Q: What chemical problem does this site pose?

A: The site, on the putative HNH nuclease YajD from Bacillota, mixes leucines and tyrosines with charged side chains of both signs. A binder must cover the greasy parts without burying a charge that has no partner. Structures and outcomes here are computed, not measured, with each mutation's effect inferred from a predicted complex.

Q: The target sequence is: MNKKLYNYIITGDVDKFYNDRIWRKKRRYIIERDNKECQKCKRKGGYSKATCVHHKKHLKEYPLLALDDDNLESLCDTCHNEEHPEKLIKNTKEKFTTEERWE

The starting 91-residue minibinder is: GPSPAEQVEALLELQARVERLARAALRIEKISDRVVFRSHRNPNVLVANLPAILDLTGVTESTKQGTIDLVKSLQEDLREEVEKREREANQ

Computed backbone of the complex, before any changes:
Amino acid sequence: MNKKLYNYIITGDVDKFYNDRIWRKKRRYIIERDNKECQKCKRKGGYSKATCVHHKKHLKEYPLLALDDDNLESLCDTCHNEEHPEKLIKNTKEKFTTEERWE
Amino acid sequence: GPSPAEQVEALLELQARVERLARAALRIEKISDRVVFRSHRNPNVLVANLPAILDLTGVTESTKQGTIDLVKSLQEDLREEVEKREREANQ
């Protein structure tokens, strides 16, 4: 984890983290690793195109895992929202400009 | 930039985050003194013990190395700030 990205996370500067080239490269790698498909749908025996890369352990609480491949999986929007039902209730009328959620 | 005291606090914060990862991975509420420990006032002890603590977390090798490098970077920042202040005090 480089110091710049670590500082973005601990200061809450989430937009800089998600816009950084290092994160964009990792995101691309994870999507290709996951064959561009939602891993939760795949586990259910179905298919959906991946639209985001999800942090299993949340970025704010576990900044050292921000780029850990085992902490990352590709999801579709529906499955991503299922992983965050409390945020979905709060965010029924809000939209993020990115496909990742900060919590 | 940050004072030496602020940089020590940053290193202690980072140590606490590593210990949290180790505790979560081990699923234990009581950690043996020989398994995980911390230095309250000596960042060099963190670096010396960090590889062993990180092995307990189950993180990837890339995460392990990146965390070690982050600690070393923060220690270098601390060392440089202390040296700068010593030079300024001697002028």

How do they meet?

A: Binder helices 1 and 3 flank the target's Tyr6 and Leu64. Helix 3 also reaches target Lys3 and, with the preceding loop, Asp68. Each round mutates the working design, initially this one.

Q: How do Arg17→Val, Thr63→Arg and Gly66→Gln alter the interaction?

A: It is predicted to be greatly diminished, with no reliable complex. Arg17 hydrogen-bonds to target Tyr6, Thr63 to Asp68, and Gly66 to Met1 through the backbones. Valine cannot make the first bond, and larger side chains may crowd the others.

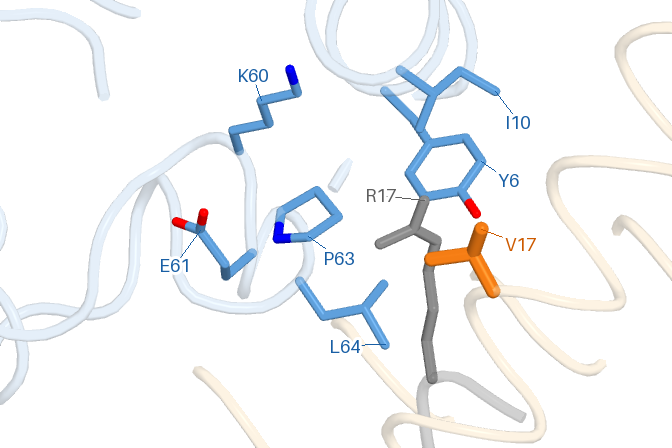
Arg17→Val overlaid on the earlier pose near target Tyr6 and Pro63, with the old side chain gray, the new orange and the target blue. Throughout, dashed lines are the polar contacts of just the one model drawn; the description keeps to bonds found in a majority of the models.

Q: What happens to binding with Thr67→Trp, Leu70→Asn and Leu74→Tyr?

A: Predicted binding drops sharply, leaving no trustworthy pose. On helix 3, Thr67 rests against target Leu64, Leu70 against Met1, Lys3 and Tyr6, and Leu74 against Lys3. Two bulky rings and a polar amide plausibly spoil that fit.

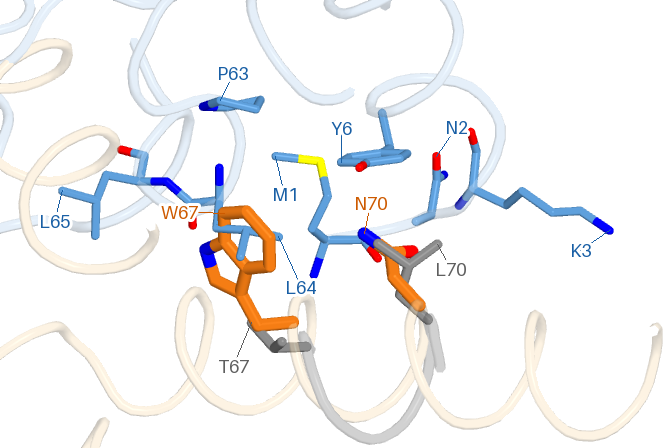
Leu70→Asn and Thr67→Trp on the earlier pose, near target Met1, Tyr6 and Leu64.

Q: Would Leu21→Phe, Val59→Met and Ser73→Asp loosen the grip?

A: No, the modelled grip stays about the same. Met59, in the loop, packs against target Leu64 and Leu65, whereas valine only grazes Leu65 and Asp68. Phe21 keeps target Tyr62 and Leu65 but loses Leu64, and Asp73 drops serine's hydrogen bond to Lys3. The binder's Arg17 and Arg20 also lose their hydrogen bonds. Gains and losses may cancel, and nothing is carried forward.

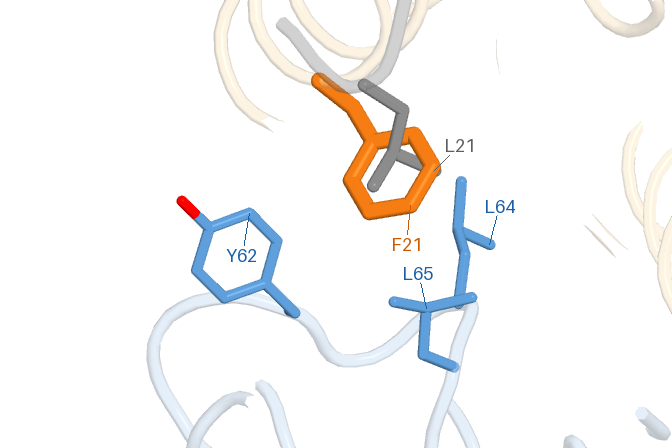
Leu21→Phe beside target Tyr62, Leu64 and Leu65.

Q: With Val59→Phe, Thr67→Phe and Leu74→Asp, does it bind more or less avidly?

A: Far less avidly, by prediction, and no clear pose emerges. An aromatic again replaces Thr67 beside target Leu64, where room may be short. Aspartate might suit target Lys3 by charge, but it gives up Leu74's nonpolar contact.

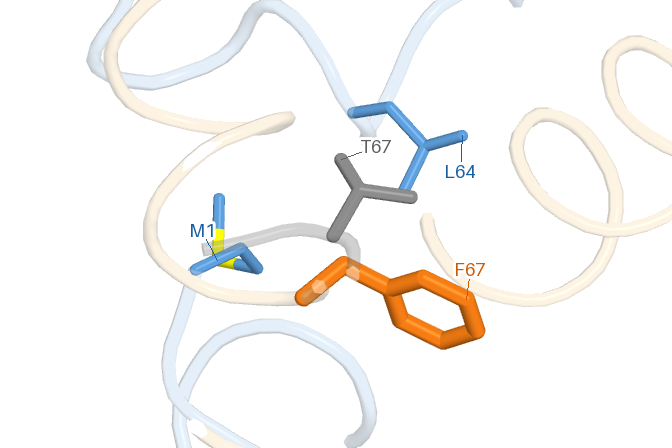
Thr67→Phe on the earlier pose, near target Met1 and Leu64.

Q: Would Leu14→Phe, Arg20→Lys and Ser73→Lys make binding stronger?

A: No, it is expected to weaken greatly, with no dependable complex. Leu14 fits against target Tyr6 and Leu64, Arg20 bonds to the Glu61 backbone, and Ser73 bonds to Lys3. A lysine at 73 would face another positive charge, one possible cause.

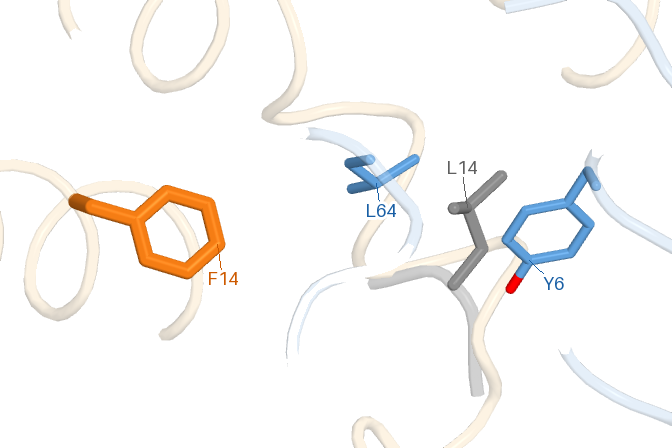
Leu14→Phe on the earlier pose, beside target Tyr6 and Leu64.

Q: Suppose only improvements are worth making. Do Leu14→Phe, Arg20→Leu and Leu70→Ala qualify?

A: They don't; computed binding falls steeply and the placement becomes uncertain. Leucine cannot supply Arg20's hydrogen bond, and alanine probably leaves a gap against target Met1, Lys3 and Tyr6. Phe14 recurs, but never alone, so its share is unknown.

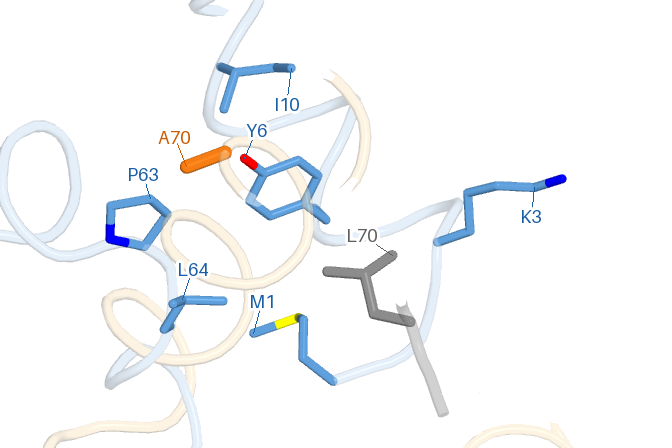
Leu70→Ala on the earlier pose, near target Met1, Lys3 and Tyr6.

Q: What do Arg17→Leu, Arg20→Val and Ser73→Pro do to the interaction?

A: The modelled interaction is much diminished, without a credible pose. All three side chains that bond to target Tyr6, Glu61 and Lys3 are replaced by nonpolar ones. Proline may also kink helix 3.

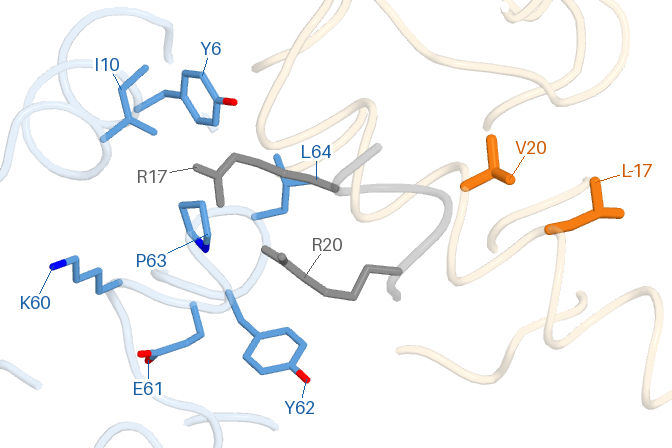
Arg17→Leu and Arg20→Val on the earlier pose, near target Tyr6, Glu61 and Pro63.

Q: And if Glu13→Met, Val18→Ala and Leu70→Trp go in?

A: Predicted binding decreases sharply, and no reliable complex forms. Glu13 has no lasting target contact, and Val18 only brushes target Leu64. That makes Trp70 the likeliest suspect, as it may overfill leucine's space beside target Lys3 and Tyr6.

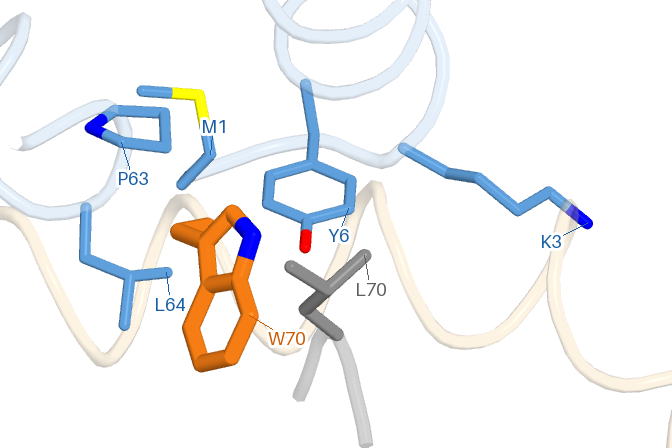
Leu70→Trp on the earlier pose, near target Met1, Lys3 and Tyr6.

Q: Would the binder lose grip with Leu14→Asp, Gly66→Arg and Ser73→Gly?

A: Yes, its expected grip loosens greatly, with no settled pose. Aspartate puts a charge where Leu14 meets target Tyr6 and Leu64. Arginine may obstruct Gly66's close approach to Met1, while Gly73 removes the bond to Lys3.

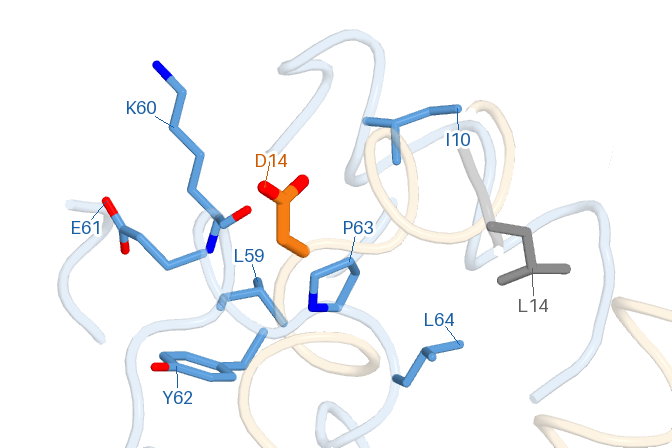
Leu14→Asp on the earlier pose, near target Glu61, Pro63 and Leu64.

Q: Is a variant with Val8→Glu, Val59→Met and Ser73→Glu more or less avid?

A: Far more avid, by prediction, and it becomes the working design. Val8 has no steady partner, but Glu8 forms a salt bridge with target Lys57 and both bonds to and packs against Tyr62. Met59 covers target Leu64 and Leu65. Glu73 replaces serine's hydrogen bond with packing and a salt bridge to Lys3, perhaps helped by being longer than the aspartate of round 3.

The pose shifts too. Binder Leu11 and Leu12 now meet target Tyr62, and Leu11 also meets Leu65, while Leu14 and Arg17 leave Tyr6.

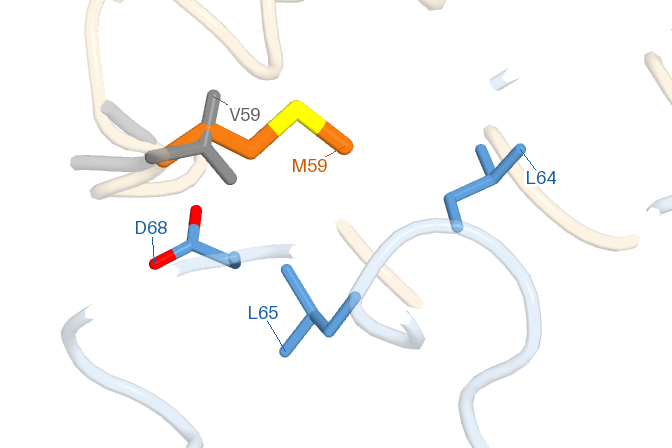
Val59→Met beside target Leu64, Leu65 and Asp68.

Q: Does binding get stronger with Glu8→Val, Glu13→Ser and Glu73→Ser?

A: No, it is predicted to weaken greatly. Position 13 makes no steady contact either way, but the two reversions remove the salt bridges to target Lys57 and Lys3, though Ser73 regains its hydrogen bond. The pose moves, and binder Leu11 and Gln15 lose contacts. Met59 remains, suggesting that the gain needs one or both of Glu8 and Glu73.

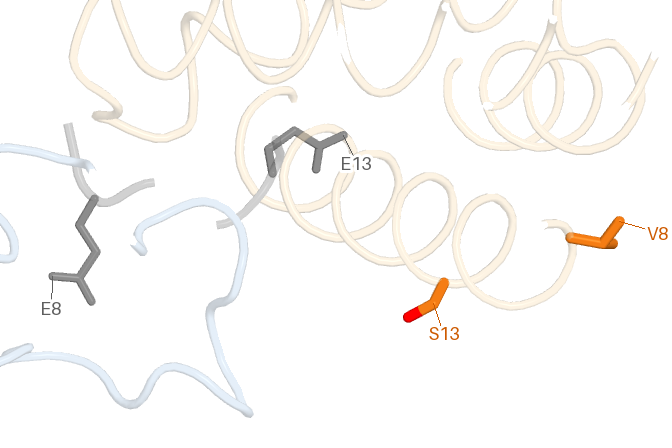
Glu8→Val and Glu13→Ser, with the old binder overlaid on the new pose and no target residue close enough to draw.

Q: Do Gln15→Met, Leu26→Phe and Leu70→Val count as an improvement?

A: They don't; modelled binding goes far down. Gln15 bonds to the backbone of target Glu61 and Leu64 and packs along Tyr62 to Leu64, whereas methionine, lacking the amide, holds nothing. Phe26 loses leucine's contact with target Asn7, and Val70 keeps Tyr6 but trades Lys3 for Asn2. In the shifted pose, binder Leu14, Arg17 and Leu21 gain packing, but Glu8 loses its partners.

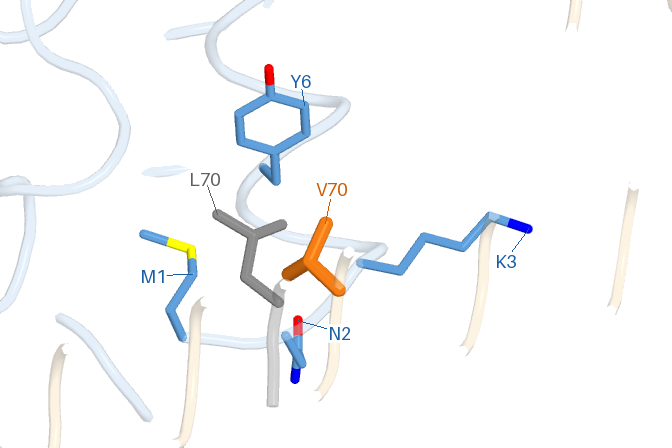
Leu70→Val near target Asn2, Lys3 and Tyr6, with the old binder overlaid on the new pose.

Q: How is the interaction affected by Val18→Asp, Ala22→Phe and Leu74→Gln?

A: It is greatly diminished in the prediction, with no convincing pose. In the working design, Val18 and Ala22 both lie against target Tyr6, and Val18 also touches Leu64. A charge and a large ring probably suit that surface poorly, and Gln74 makes the contact with Lys3 more polar.

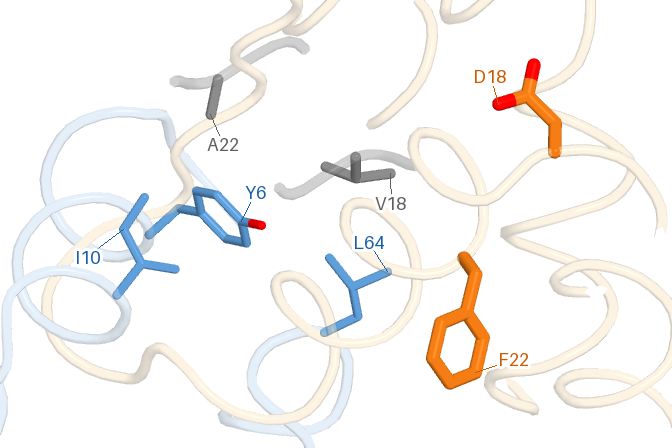
Val18→Asp and Ala22→Phe on the earlier pose, near target Tyr6, Ile10 and Leu64.

Q: What becomes of binding with Glu8→Ala, Pro43→Ile and Met59→Val?

A: Computed binding decreases steeply, and the pose is uncertain. Pro43, on helix 2, has no steady target contact. The likelier causes are losing Glu8's bonds to target Lys57 and Tyr62, and losing Met59's reach over Leu64 and Leu65.

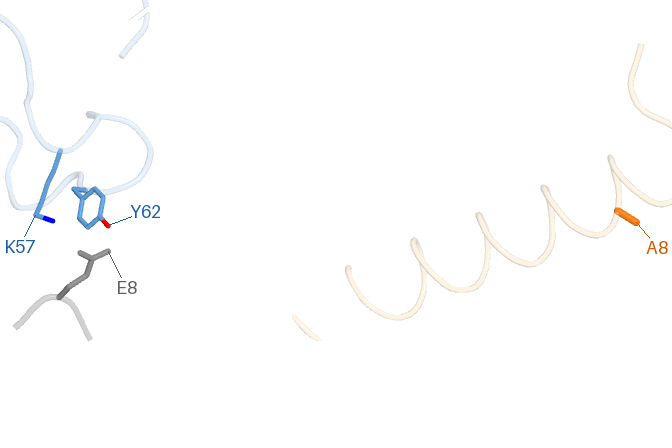
Glu8→Ala on the earlier pose, beside target Lys57 and Tyr62.

Q: Would Leu11→Arg, Val18→Ala and Asp77→Glu cost it grip?

A: Yes, the predicted grip loosens greatly. Glu77 keeps aspartate's salt bridge to target Lys3 and adds packing. However, Arg11 loses leucine's hold on target Tyr62 and Leu65, Ala18 loses Tyr6 and Leu64, and Glu8 disengages as the pose shifts. The lost nonpolar packing on helix 1 seems the likelier cause.

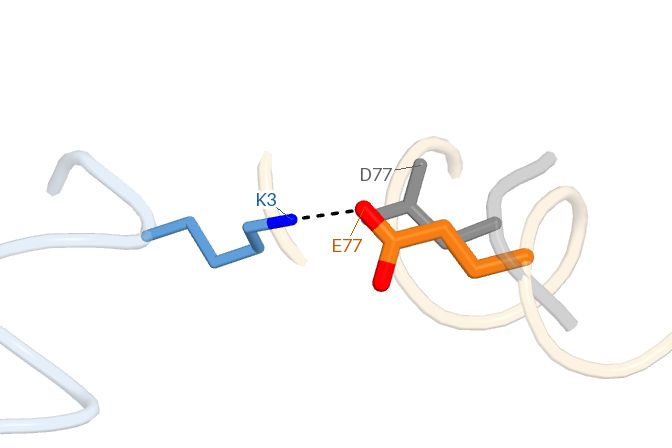
Asp77→Glu beside target Lys3.

Q: Do Phe37→Tyr, Pro43→Ile and Ala52→Ser make it bind more or less avidly?

A: More avidly, by prediction, and all three are carried forward. They sit on helix 2, with no steady target contact before or after. Elsewhere, binder Glu19 gains packing against target Ile10, and Glu73 gains a hydrogen bond to the Lys3 backbone. The effect may be indirect, and the contacts don't reveal which mutation is responsible.

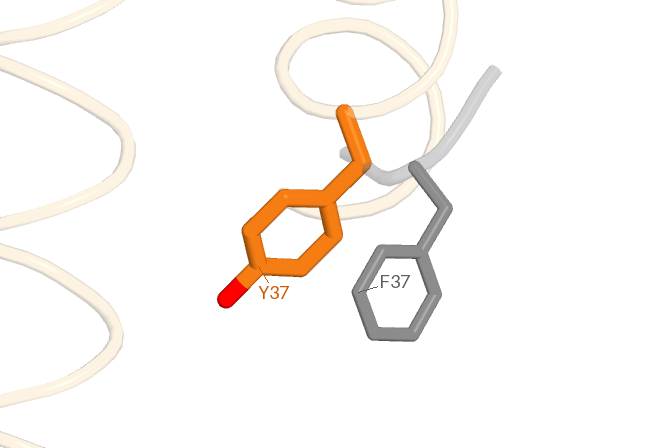
Phe37→Tyr, with the old binder overlaid on the new pose and no target residue close enough to draw.

Q: Which design is best overall?

A: This last one, with a confidently modelled interface and far stronger predicted binding than the start. It carries Glu8, Tyr37, Ile43, Ser52, Met59 and Glu73: GPSPAEQEEALLELQARVERLARAALRIEKISDRVVYRSHRNINVLVANLPSILDLTGMTESTKQGTIDLVKELQEDLREEVEKREREANQ

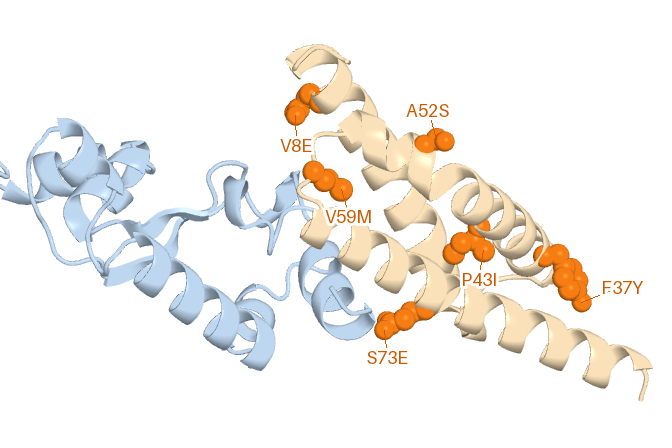
The final complex, target pale blue and binder pale orange, with side chains that differ from the start as orange spheres.

Q: What does this target want from a binder?

A: The predictions favor a nonpolar center bordered by acids. Binder Glu8 pairs with target Lys57 and Tyr62, while Glu73 and Asp77 engage Lys3. Between them, Leu11, Leu12, Leu14, Met59 and Thr67 cover the target's Tyr62, Leu64 and Leu65, and Val18, Ala22 and Leu70 surround Tyr6. Binder Gln15 offers an amide to the target backbone, Thr60 and Thr63 bond to Asp68, Gly66 sits close to Met1, and Leu74 packs against Lys3.

The predictions disfavor charges at binder positions 11, 14 and 18, large side chains at 22, 66 and 67, replacing Leu70 or Leu74, and removing Glu8. Since mutations always come in threes, these are patterns rather than separate verdicts on each residue.